Engineer: The target is 8-oxo-dGTP diphosphatase from the Terrabacteria group.

Target sequence: MTEENYAPGQVDVVGAVILANGRVLAARRGASMSLAGYWEFPGGKIELDEDPQAALRREVLEELGCEIEVGPRIETTRHEYSFGTVMFTSFWATIDDGEPIASEHSELRWCTPNELSDLRWAPADLPTVERVRTLLETNST

Starting minibinder: MSEAEEEYLLELMIVVDFFERGRNEEVGEALLRIVRGYLRDPSEKERAVRELEELARRFPEHAEQLAVFREILERLDEAARRRQ

Analyst: Every structure and outcome here comes from computational prediction, with no binding measured.

Engineer: The first candidate swaps binder residues L to Y at position 10, F to L at 18, R to N at 23 and R to Y at 36. On the target, L10 touches Y38 and P123; F18 touches G9, V11, F83 and G84; R23 touches G9; and R36 hydrogen-bonds to A31's backbone.

Analyst: It is predicted to bind worse. The binder repositions, with Y10 taking over much of F18's patch and L18 moving to target L126 and P127. No single swap can be blamed.

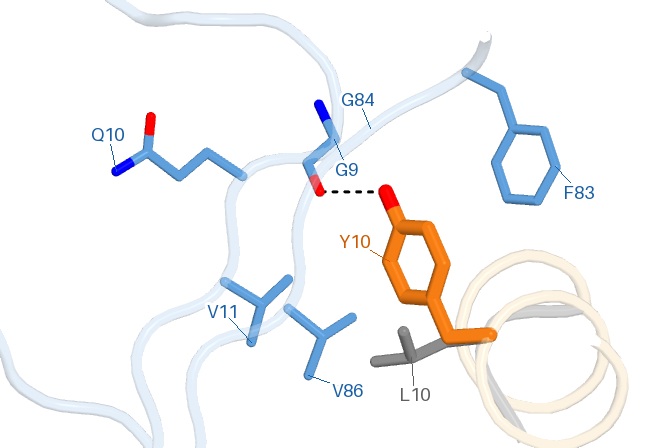
L to Y at position 10 near target G9, V11, F83 and V86, with the old side chain gray, the new orange and target residues blue. Only one of the repeated predictions is pictured each time, with dashes for its possible hydrogen bonds; the discussion ignores those that don't recur across predictions.

Engineer: What about A to R at position 80, which has no stable target contact?

Analyst: That is predicted to be neutral. Arginine makes none either.

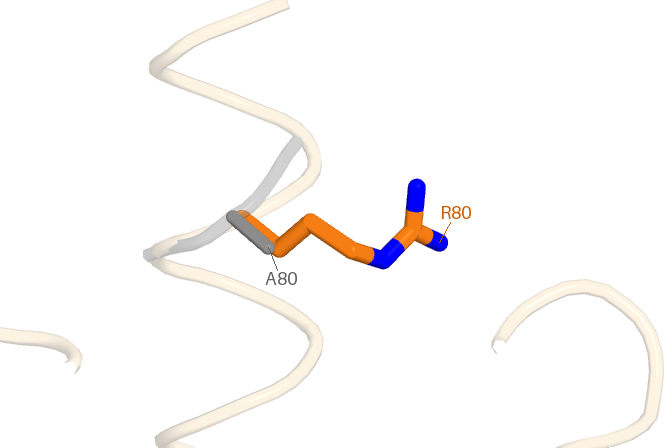
A to R at position 80, with no target residue nearby.

Engineer: And E to P at position 3, also off the interface?

Analyst: Predicted binding is essentially unchanged, although binder R23 leaves target G9. Proline is probably tolerated this near the helix's start.

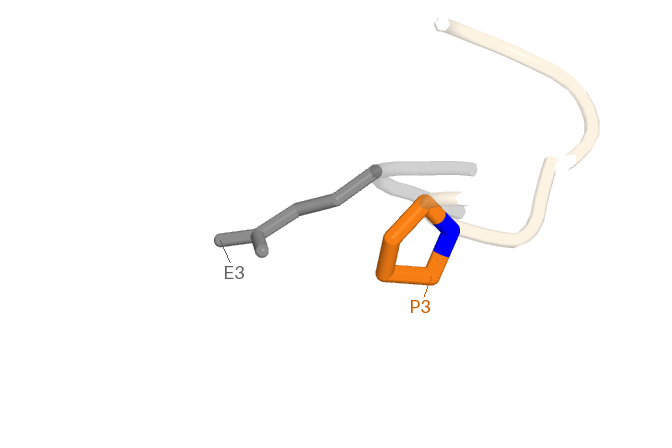
E to P at position 3, with no target residue nearby.

Engineer: E to S at position 20? The glutamate hydrogen-bonds to target S34.

Analyst: That is predicted to weaken binding. Serine makes no lasting contact, probably being too short.

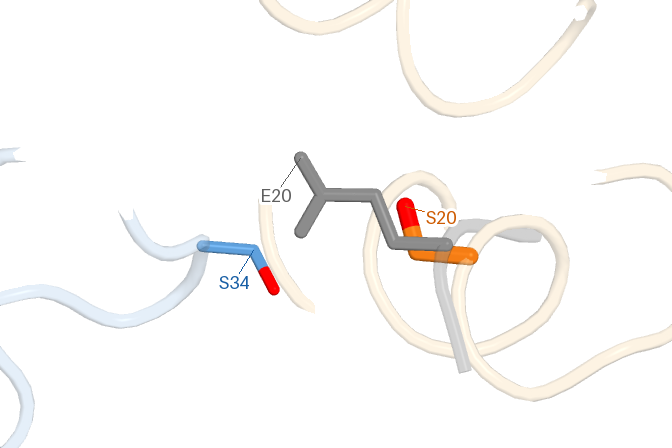
E to S at position 20 beside target S34.

Engineer: Take D to Q at position 17, F to W at 18, R to Q at 21 and Q to Y at 65. D17 and R21 form salt bridges with target R29 and E40 respectively, while F18 and Q65 contact target F83.

Analyst: The calculation strongly disfavors it. The binder shifts, with Q17 bonding to target R78's backbone and Y65 meeting L126. Losing both salt bridges may contribute.

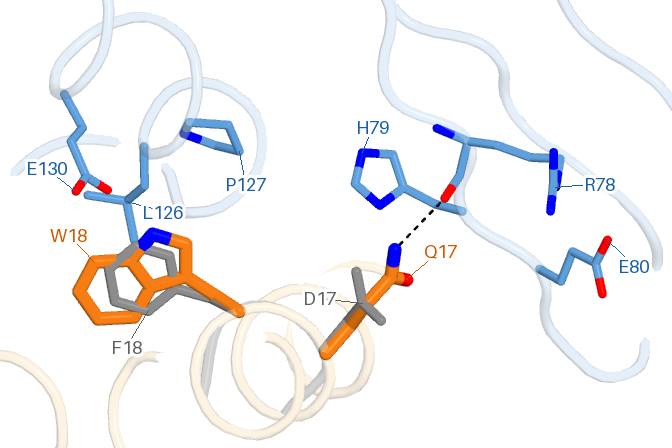
F to W at position 18 and D to Q at 17, with target R78, L126 and E130.

Engineer: M to S at position 13, which lies against target S34 and L35?

Analyst: The predicted effect is neutral. Serine still touches L35, so methionine's bulk seems dispensable.

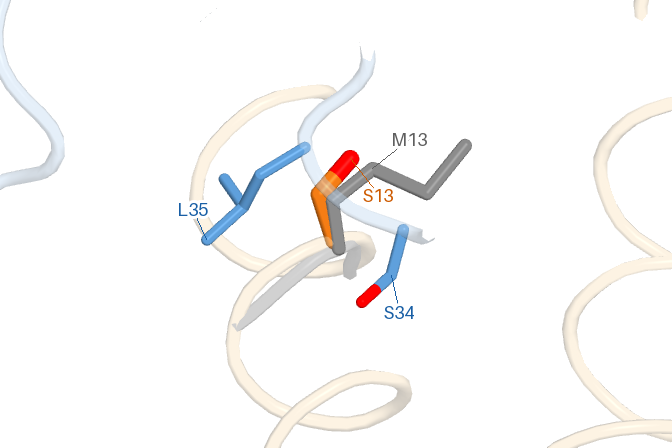
M to S at position 13 beside target S34 and L35.

Engineer: What about E to L at position 20, the hydrogen-bond partner of target S34?

Analyst: It is predicted to bind about equally well. Leucine merely grazes S34. Since serine fares worse, side-chain size or helix preference may matter more than that bond.

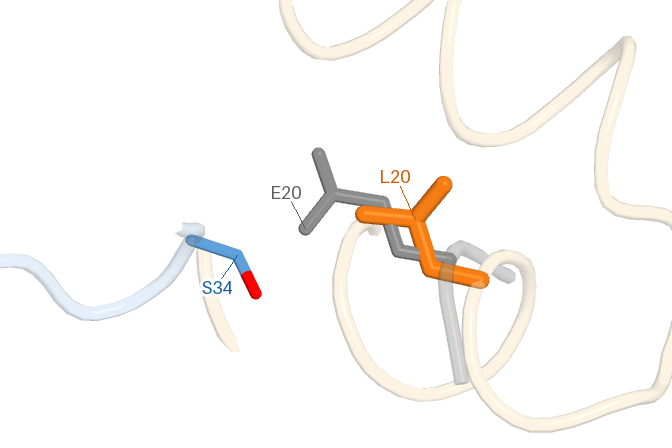
E to L at position 20 beside target S34.

Engineer: L to Y at position 10 alone, where leucine meets target Y38 and P123?

Analyst: This is predicted to be deleterious. Tyrosine keeps both contacts and adds L35, but binder D17 loses its hydrogen bond to target S34 while E20 gains one to that residue's backbone. The ring may nudge the helix out of place.

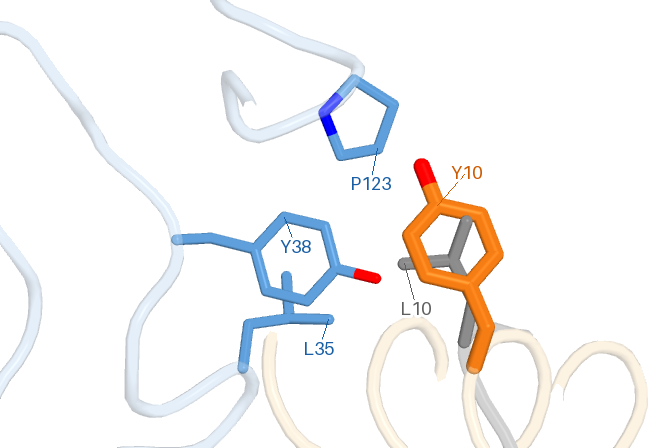
L to Y at position 10 among target L35, Y38 and P123.

Engineer: Consider M to A at position 13, E to V at 20, R to E at 36 and Q to L at 65. The originals contact target S34, L35, A31 and F83.

Analyst: Binding is predicted to weaken greatly. The binder docks differently, bringing A13 and E36 against target F83. Removing several hydrogen-bonding side chains together may loosen the original arrangement.

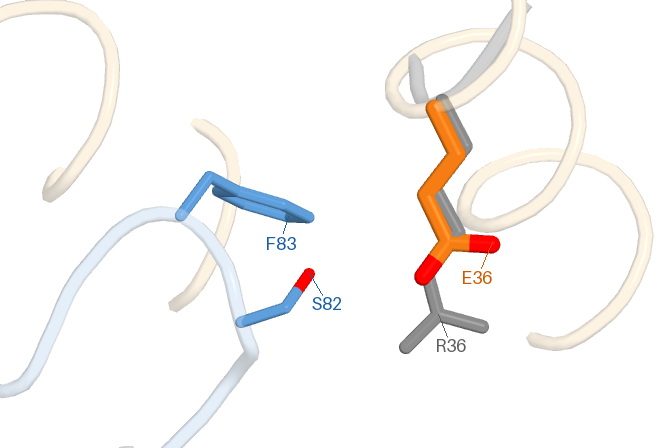
R to E at position 36 near target S82 and F83.

Engineer: I to L at position 14, which rests on target Y81 and F83?

Analyst: The calculation favors it, making it the running best. Leucine keeps both aromatic partners and also reaches target L35 and P123. Branching farther from the backbone probably fills this hydrophobic patch better.

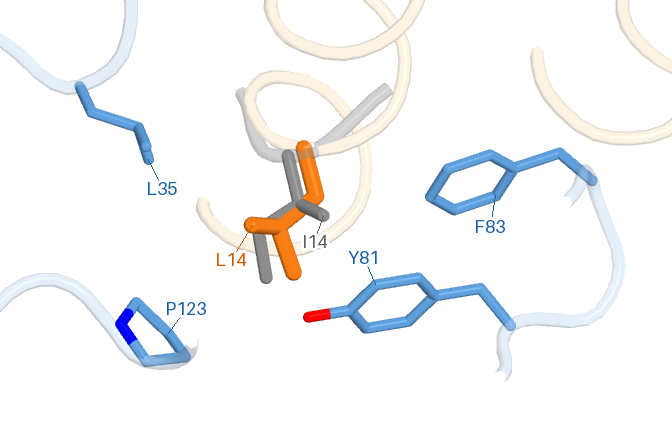
I to L at position 14 among target L35, Y81, F83 and P123.

Engineer: On that design, take D to N at position 17, F to V at 18, P to M at 60 and E to W at 64. D17 pairs with target R29, F18 covers V11 and F83, P60 has no stable contact, and E64 brushes P8.

Analyst: It is predicted to bind far worse. No reliable binding arrangement emerges, so contacts cannot explain the result.

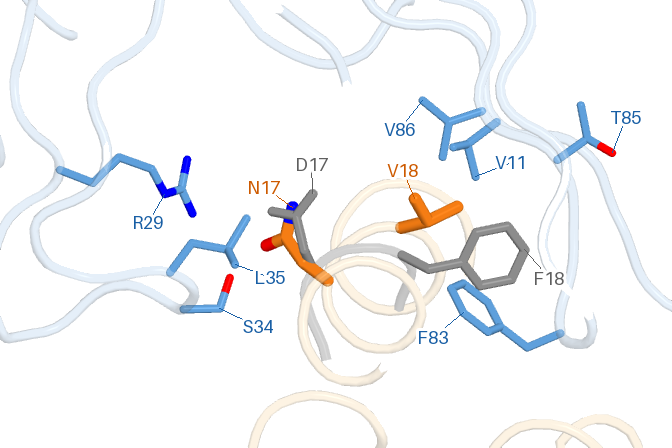
F to V at position 18 and D to N at 17, overlaid on the earlier pose near target V11, R29 and F83.

Engineer: D to R at position 17 alone? Besides pairing with target R29, the aspartate contacts S34 and L35.

Analyst: That is predicted to be highly deleterious, again with no dependable placement. Arginine here, alongside binder R21 and target R29, plausibly crowds positive charges together.

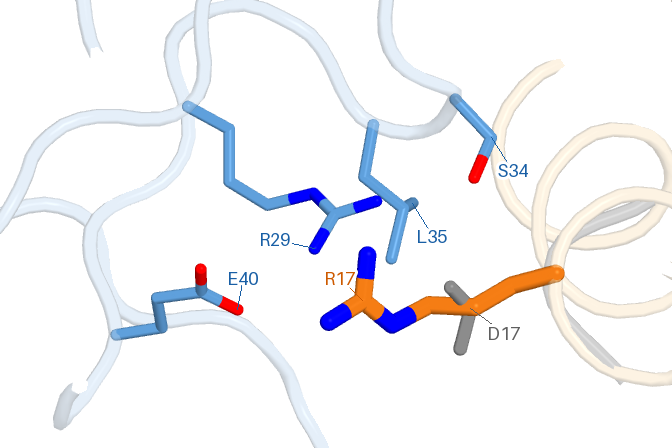
D to R at position 17, overlaid on the earlier pose near target R29, S34, L35 and E40.

Engineer: How about L to I at position 14, V to A at 16, R to F at 21 and R to I at 23? L14 fills the hydrophobic patch, V16 touches target S34, R21 pairs with E40, and R23 skims G9 and V11.

Analyst: The calculation disfavors it heavily. I14 loses target L35, A16 scarcely reaches S34, and F21 gives up the salt bridge for glancing contacts. These losses probably add up.

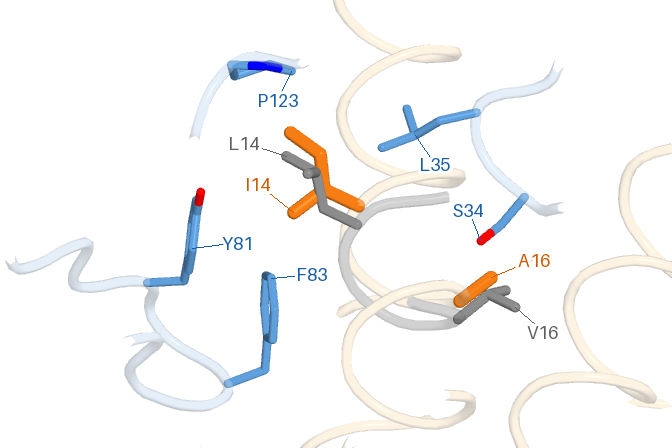
L to I at position 14 and V to A at 16, near target S34, L35, Y81 and F83.

Engineer: R to Y at position 23, the loop residue skimming target G9 and V11?

Analyst: That is predicted to strengthen binding and becomes the running best. Tyrosine settles against both and hydrogen-bonds to target P8's backbone, while binder F18 gains Q10. A flat ring probably suits the exposed surface at glycine.

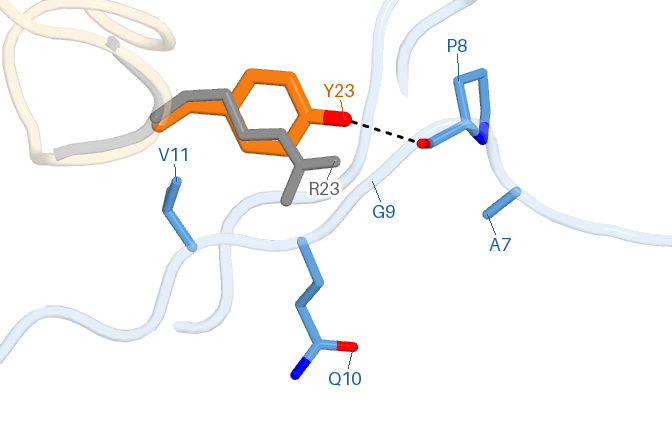
R to Y at position 23 beside target P8, G9 and V11.

Engineer: E to S at position 64, now without a stable contact?

Analyst: Predicted binding stays about level. Serine grazes target Y6, and binder Y23 loses its hydrogen bond, suggesting that the ring's packing matters more.

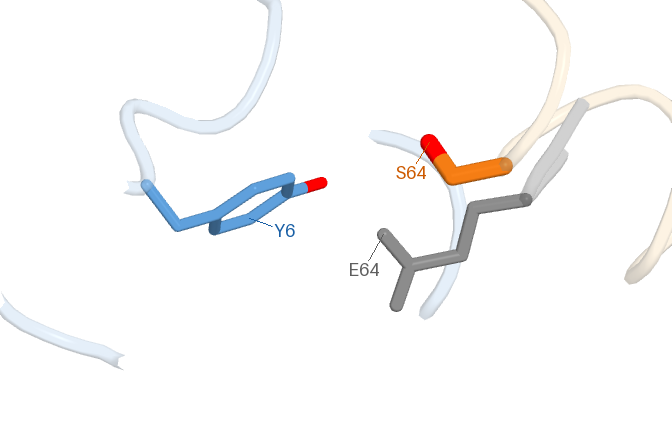
E to S at position 64 near target Y6.

Engineer: Now D to R at position 17, R to L at 21, E to S at 64 and A to R at 80. D17 pairs with target R29; R21 touches V13 and pairs with E40, close to R29. The others lack stable contacts.

Analyst: It is predicted to bind better, and all four swaps enter the running best. R17 takes over the E40 salt bridge and lies against R29 and L35, while L21 covers target V11 and V13. S64 and R80 make no lasting contact. Removing R21's charge probably makes room for R17, although no swap's share is isolated and Y23 is also new since R17 appeared alone.

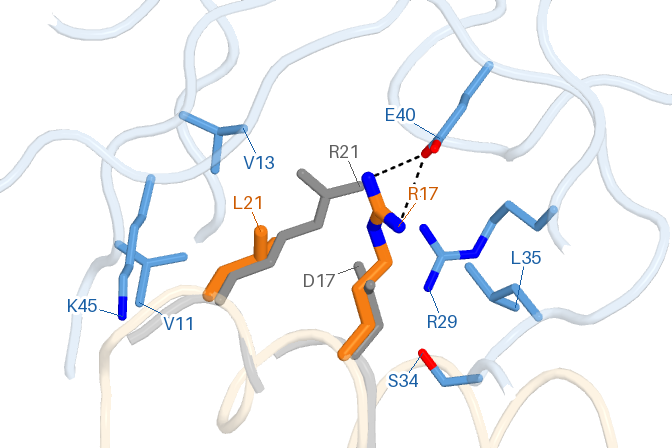
R to L at position 21 and D to R at 17, among target V11, V13, R29 and E40.

Engineer: And L to I at position 10, V to F at 15, Y to T at 23 and Q to M at 65? L10 touches target Y38 and P123, Y23 covers G9 and V11, and V15 and Q65 meet F83, with Q65 bonding to its backbone.

Analyst: It is predicted to bind much worse. F15 and M65 still touch F83, but the hydrogen bond disappears, I10 barely reaches its partners, and T23 disengages. Binder L14 and R17 also lose target L35, suggesting a broadly looser fit.

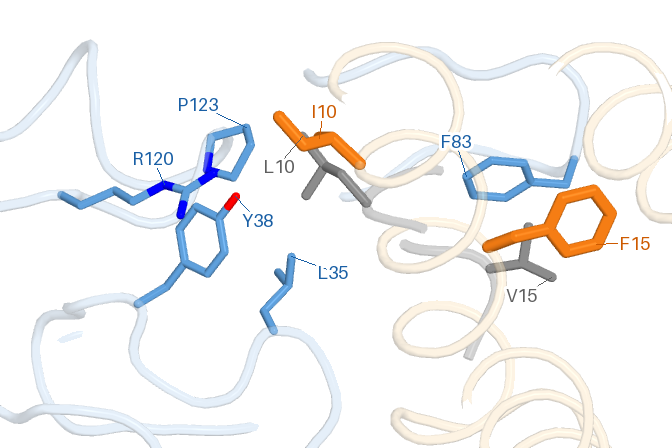
L to I at position 10 and V to F at 15, near target Y38, F83 and P123.

Engineer: Which design comes out best overall?

Analyst: The one carrying L14, R17, L21, Y23, S64 and R80. It is predicted to bind far better than the start, with a confidently modelled interface.

Final sequence: MSEAEEEYLLELMLVVRFFELGYNEEVGEALLRIVRGYLRDPSEKERAVRELEELARRFPEHASQLAVFREILERLDEARRRRQ

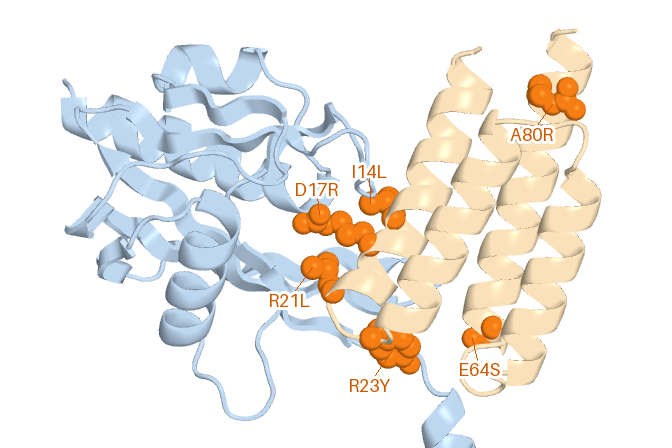
The final complex, with the target pale blue, the binder pale orange and changed side chains as orange spheres.

Engineer: What does this target want from a binder?

Analyst: The predictions favor a hydrophobic face on the first helix: leucines at 10 and 14 against the target's L35, Y38, Y81, F83 and P123 surface, and leucine at 21 over V11 and V13. F18 lies between them, though it is never swapped alone. An aromatic ring at 23 extends coverage over target G9.

Around that face, the favored design pairs binder R17, E20 and E25 with target E40, R29 and K45 respectively, and Q65 bonds to target F83's backbone. Positions 3, 13, 64 and 80 tolerate their single swaps. The predictions argue against tyrosine at 10, serine at 20, arginines at both 17 and 21, and stripping several established contacts at once.